# Tuning a nanobody against SaV-like

An arginine projects from a helix of the target, SaV-like, offering a charged tip for polar partners and a long stem for nonpolar ones. A second arginine and a hydrophobic patch lie nearby, and a 125-residue nanobody is modelled against this surface. All structures and binding outcomes here are computed predictions, not laboratory measurements.

Target sequence: MKAMDLDFDMALAAARLMESEGGSFAGHIARAFYVADSTNRERLLTAFDDLFCKFYRQYRIDQLTKGESK

Starting nanobody: EVQLVESGGGLVQPGGSLRLSCAASGVKYRAEIVGWFRQAPGKGREFVATHLWSSSDERTNYADSVKGRFTISRDNAGNSVYLQMNSLRAEDTAVYYCLFDVGVSSTPPDYINYWGQGTQVTVSS

Folding the sequences together gives this model.
């Protein structure tokens, strides 16, 4: 999986966890993502691919463990 | 076509053990997240165990009710996942389902996951 494969809502879900669960660096990258235009969002996803993917995987696990219904 | 087939369920006495297996076919890529879920009669499907294995991360999670008794594992190729269930209790009676979460679709963007059809586990004296 690559971070560029995430749509905006999926990448935003990862960024929210980077801010709430990550260290200060991950939090700053998340805040940059919130205010970036489409070009700069792509730059961030490309440059920090592993970071966004890590937290997107955490987001998926959180969704699975909160009582899956369908 | 992707198919997940669970096996290893059955009838067992309290305190006994079972090992569930789930074999995936037709999956082009190794799923990074695999898991086991269960559904008792009249209840919703509940989380039992997940295993994340990626190039940069490896984590295992268990429901509190099964910690110390159940162990999730997967083979090296990642096409099979297992659940070792020890010290079984009546409360563990359910249909057990395996999950393969292979990631994100490209059109439309959405989660791509696959569920098995389930295997019955019955714990009764």

Numbering runs sequentially along each chain, without an antibody scheme. The nanobody's binding loops are CDR1, CDR2 and CDR3. Initially, its Asp101 and Glu32 form salt bridges with the two target arginines, Arg60 and Arg57 respectively. Binder Phe37 and Leu99 rest against target Leu64, and binder Phe47 against target Thr65.

Each step mutates the baseline, meaning the best design so far.

## Step 1: serine 54 to asparagine, aspartate 101 to glycine, proline 109 to tyrosine

Our model suggests that these mutations severely hinder recognition of the target. The original residues meet target Arg57, Arg60 and Asp7, respectively. The variant cannot be placed reliably, so the damage is hard to assign, and the baseline stays.

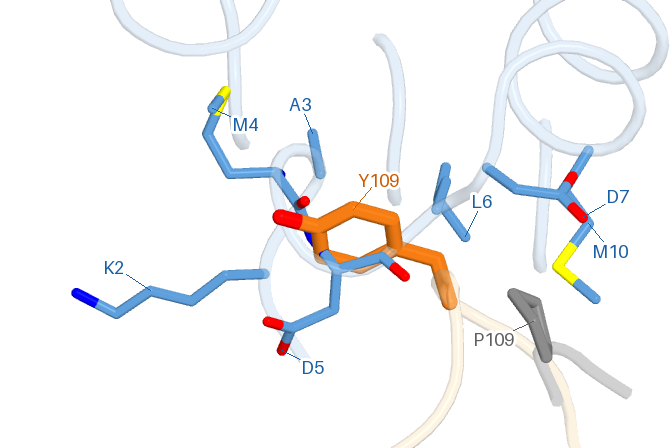
Proline 109 to tyrosine overlaid on the earlier pose, with the old side chain gray, the new orange, and target residues including Asp7 blue. The close-ups each come from a single predicted structure, whose polar contacts are dashed; some don't hold up in repeat predictions, and the text doesn't count them.

## Step 2: glutamate 32 to tyrosine, aspartate 110 to threonine, tyrosine 111 to aspartate, asparagine 113 to threonine

If these mutations go ahead, the baseline is expected to remain the better binder, so they are dropped. No dependable structure emerges. Plausible costs are binder Glu32's salt bridge and binder Tyr111's packing against target Tyr56 and Arg60.

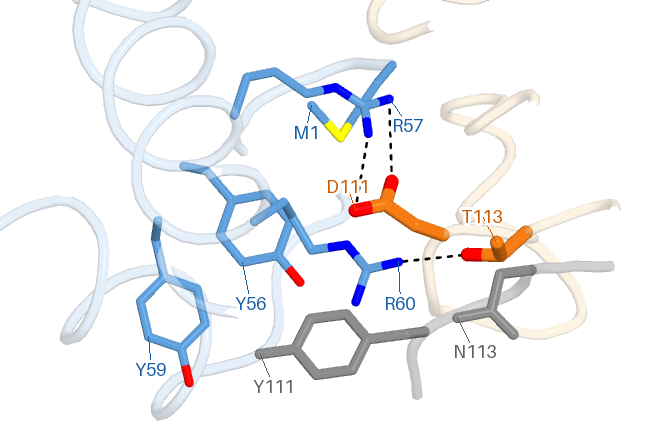
Tyrosine 111 to aspartate and asparagine 113 to threonine, near target Tyr56 and Arg60.

## Step 3: glutamate 32 to phenylalanine, leucine 52 to aspartate, serine 56 to isoleucine, asparagine 113 to glutamine

Predicted binding deteriorates sharply versus the baseline, which stands. In CDR2, Leu52 lies against target Arg57 and Ile61. The variant's placement is uncertain, but putting charge beside that isoleucine while removing binder Glu32's salt bridge could be costly.

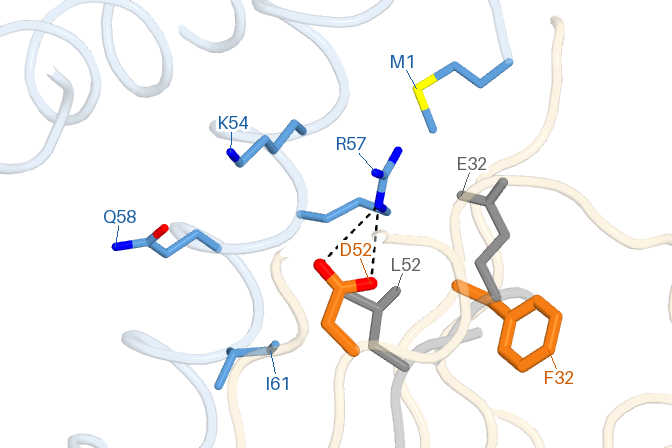
Leucine 52 to aspartate and glutamate 32 to phenylalanine, near target Arg57 and Ile61.

## Step 4: proline 109 to alanine

Against the baseline, this mutation likely ties on predicted binding, and it is not kept. This CDR3 position loses target Asp7, and binder Tyr111 leaves target Arg60, while binder Val104 gains target Met1. The proline ring seems dispensable here.

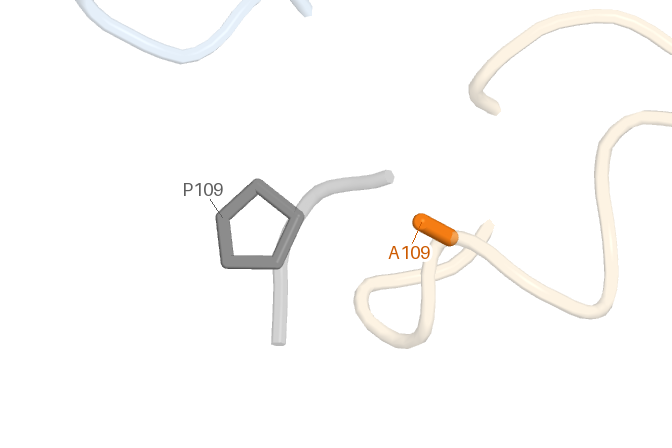
Proline 109 to alanine, with the old binder overlaid on the new pose and no target residue close enough to draw.

## Step 5: aspartate 101 to glycine

The glycine variant is predicted to be a far weaker binder than the baseline and is discarded. Glycine cannot pair with target Arg60 and may also loosen CDR3, though no reliable structure shows this. This mutation alone could account for step 1.

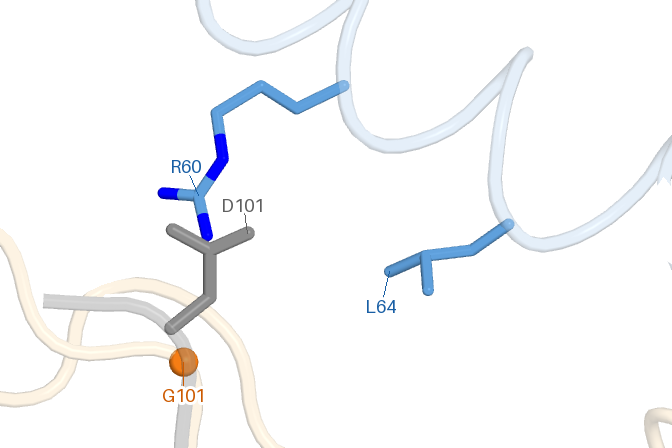
Aspartate 101 to glycine, beside target Arg60 and Leu64.

## Step 6: serine 54 to aspartate, valine 104 to serine, tyrosine 111 to threonine

Our model suggests that this trio hinders recognition, so the baseline stays. Binder Val104 covers target Met10 and Tyr56, and binder Tyr111 also meets that tyrosine. Smaller polar replacements probably sacrifice this packing, although their placement is unresolved.

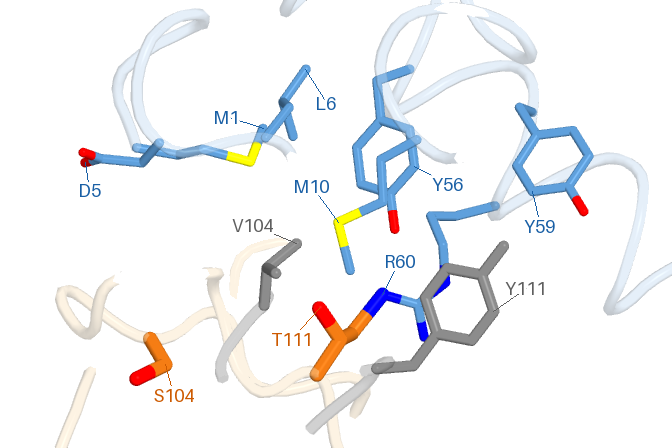
Tyrosine 111 to threonine and valine 104 to serine, near target Met10, Tyr56 and Arg60.

## Step 7: leucine 52 to isoleucine, aspartate 57 to isoleucine

If this CDR2 pair goes ahead, the baseline is predicted to bind better, so neither is kept. Position 52 stays hydrophobic, whereas position 57 loses an acid that grazes target Lys54. Lost charge attraction is a reasonable suspect, without a trustworthy structure to confirm it.

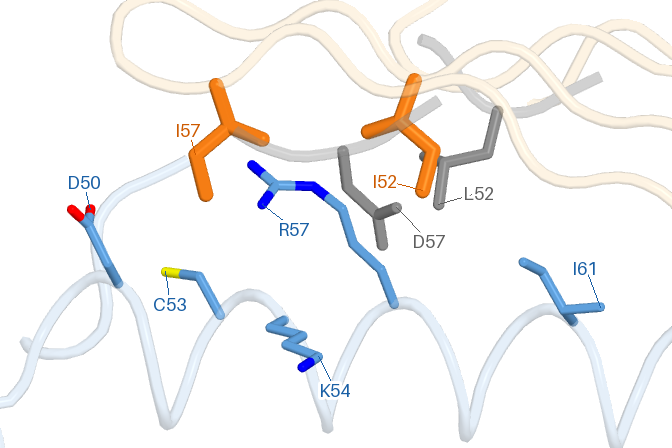
Leucine 52 and aspartate 57 to isoleucine, near target Lys54, Arg57 and Ile61.

## Step 8: isoleucine 33 to threonine, tyrosine 111 to histidine

Computed binding deteriorates versus the baseline, which is retained. In CDR1, Ile33 lightly brushes target Arg57, Arg60, Ile61 and Leu64. Both replacements offer less nonpolar surface, which may weaken packing, but the model settles on no clear arrangement.

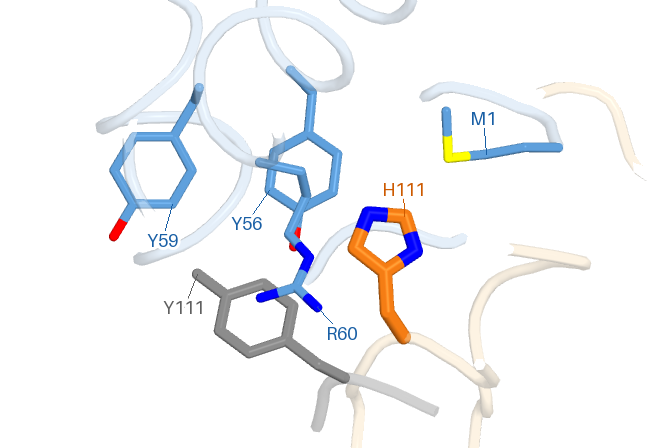
Tyrosine 111 to histidine, near target Tyr56 and Arg60.

## Step 9: glutamate 32 to tyrosine, leucine 52 to tryptophan, arginine 59 to glutamine, asparagine 113 to glutamine

Against the baseline, this set likely loses heavily on predicted binding and is dropped. It removes binder Glu32's charge and replaces binder Arg59, which hydrogen bonds to target Gln58. Tryptophan might also crowd target Ile61, though the geometry is uncertain.

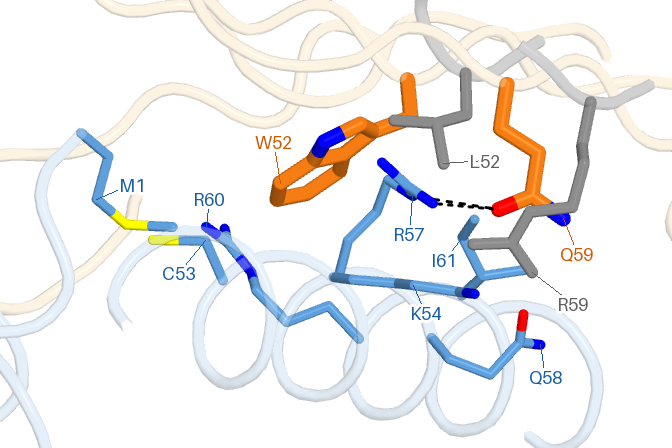
Leucine 52 to tryptophan and arginine 59 to glutamine, near target Arg57, Gln58 and Ile61.

## Step 10: serine 54 to threonine, serine 106 to arginine, threonine 107 to arginine, tyrosine 111 to phenylalanine

This variant is predicted to be a stronger binder than the baseline and replaces it. CDR3 position 107, previously without a steady partner, now packs against target Asp5 and forms a salt bridge with it. Binder Arg106 finds no lasting contact.

Binder Thr54 stays on target Arg57, binder Phe111 keeps target Arg60 but leaves Tyr56, and binder Ile33 settles against target Ile61. The new charge pair is an attractive explanation, but its effect is not isolated.

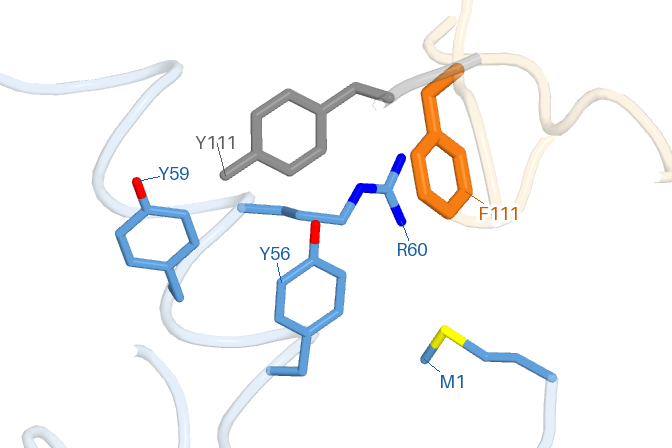
Tyrosine 111 to phenylalanine, near target Tyr56 and Arg60.

## Step 11: aspartate 101 to asparagine

Our model suggests that this mutation enhances recognition, and it carries forward. The salt bridge to target Arg60 becomes a hydrogen bond, with added packing against target Leu64. A neutral amide may be easier to bury beside that leucine while still engaging the arginine, as glycine cannot.

Other shifts may contribute: target Arg57 loses binder Glu32 and Thr54, pairs with binder Asp57, and lies close to the like-charged binder Arg59.

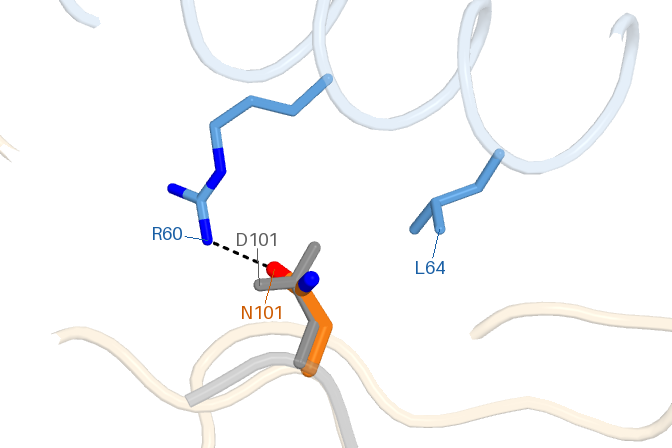
Aspartate 101 to asparagine, beside target Arg60 and Leu64.

## Step 12: asparagine 101 to glutamine, aspartate 110 to arginine

If these mutations go ahead, the baseline is expected to be outperformed, so both are adopted. Binder Gln101 keeps the hydrogen bond to target Arg60 but leaves Leu64. Binder position 110, previously unengaged, forms a salt bridge with target Asp7. Either mutation could supply the gain.

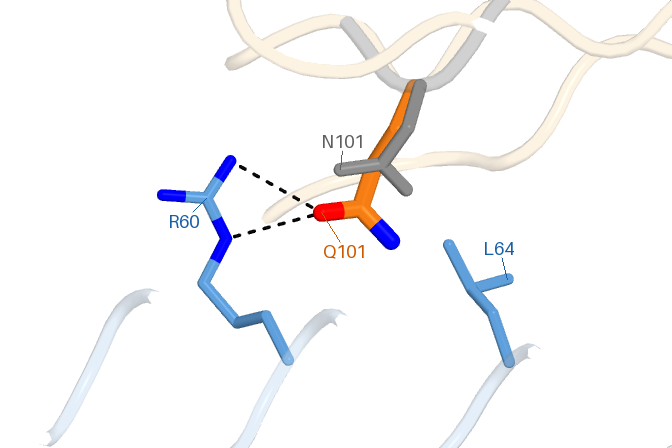
Asparagine 101 to glutamine, beside target Arg60 and Leu64.

## Step 13: leucine 52 to isoleucine, glycine 103 to glutamine, isoleucine 112 to lysine

Predicted binding improves over the baseline, and all three carry forward. Binder Ile52 retains target Arg57 and Ile61, binder Gln103 skims target Met1, and binder Lys112 has no steady partner. Binder Glu32 regains its salt bridge to target Arg57, while binder Arg110 loses its own.

The mutated residues' contacts do not explain the gain. Isoleucine 52 is tolerated here, however, which casts further suspicion on the loss of binder Asp57 in step 7.

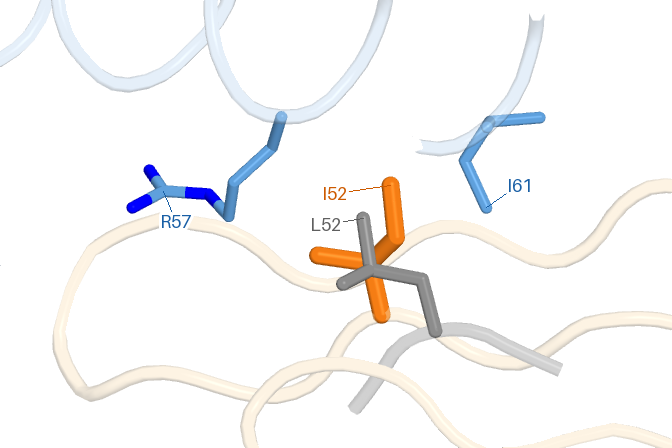
Leucine 52 to isoleucine, beside target Arg57 and Ile61.

## Step 14: isoleucine 52 to leucine, threonine 54 to serine, glutamine 101 to aspartate, glutamine 103 to leucine

Against the baseline, this set likely loses by a wide margin on predicted binding and is discarded. Binder positions 52 and 54 keep their partners, and binder Asp101 restores its salt bridge to target Arg60. However, binder Glu32 releases target Arg57, and binder Thr50 leaves target Ile61. The result fits a preference for an amide at 101 without isolating it.

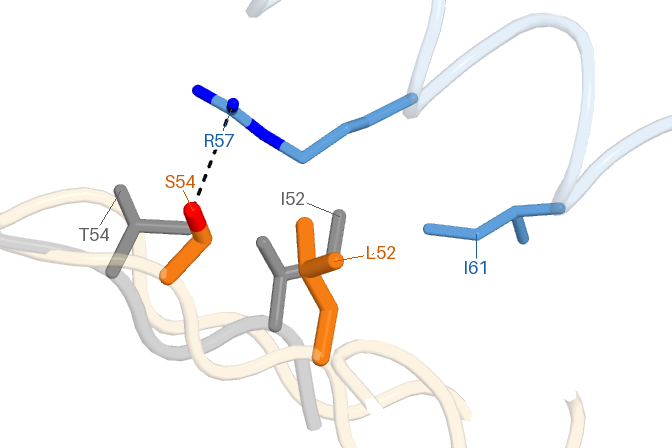
Isoleucine 52 to leucine and threonine 54 to serine, beside target Arg57 and Ile61.

## Step 15: isoleucine 52 to valine

The valine variant is predicted to bind about as well as the baseline, so isoleucine stays. The shorter side chain loses target Arg57 but still reaches Ile61, suggesting that the latter contact matters more at this position.

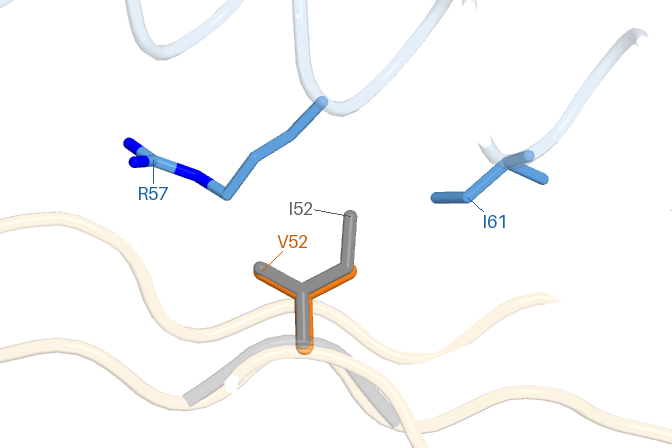
Isoleucine 52 to valine, beside target Arg57 and Ile61.

## Step 16: threonine 54 to serine, glutamine 101 to asparagine, proline 109 to alanine, arginine 110 to lysine

Our model suggests that these mutations hinder recognition, and the baseline stands. Binder Pro109 by now nestles against target Met1, Asp5, Leu6 and Met10. Alanine retains only Asp5, adding a backbone hydrogen bond. Binder Ser54 and Asn101 hydrogen bond to target Arg57 and Arg60, respectively.

Lost nonpolar packing may outweigh new contacts from binder Arg106 and Phe111. That would fit step 4, where the proline has less to lose, but the other mutations may share the cost.

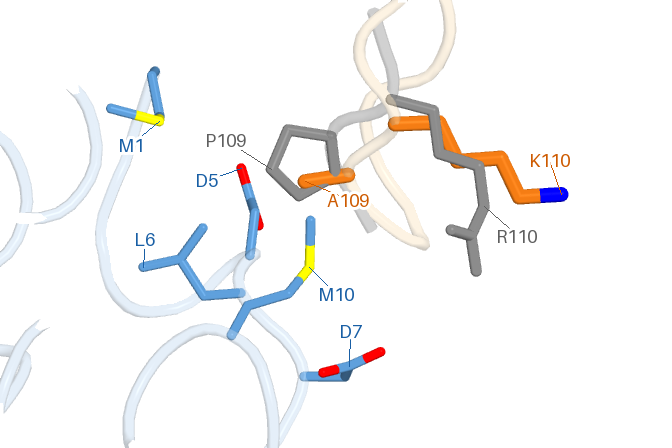
Proline 109 to alanine and arginine 110 to lysine, near target Asp5, Asp7 and Met10.

## The resulting design

The step 13 design is the best overall, combining the mutations retained from steps 10 to 13. It is predicted to bind far better than the starting nanobody, with a confidently modelled interface.

Final nanobody: EVQLVESGGGLVQPGGSLRLSCAASGVKYRAEIVGWFRQAPGKGREFVATHIWTSSDERTNYADSVKGRFTISRDNAGNSVYLQMNSLRAEDTAVYYCLFQVQVSRRPPRFKNYWGQGTQVTVSS

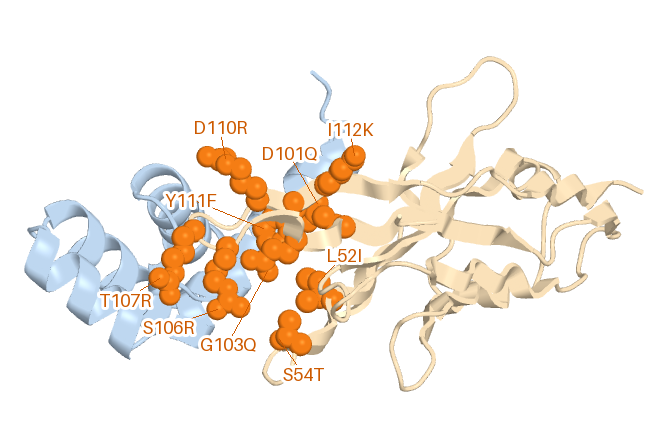
The final complex, with the target pale blue, the binder pale orange, and side chains that differ from the start as orange spheres.

## What this target wants from a binder

Along the target helix, the predictions favor a neutral amide at binder position 101 facing target Arg60, and acids at binder positions 32 and 57 around target Arg57. A modest branched hydrophobic residue at binder position 52, supported by Ile33, suits target Ile61. Binder Phe37, Phe47 and Leu99 cover target Leu64 and Thr65, although alternatives are untested.

Near the target's amino terminus, the favored design pairs binder Arg107 with target Asp5 and sets binder Pro108, Pro109 and Phe111 against nonpolar surface that includes target Met1 and Met10.

The predictions most clearly disfavor glycine at binder position 101. More tentatively, because these mutations come in groups, they argue against aromatics at 32, aspartate or tryptophan at 52, and smaller polar residues at 111.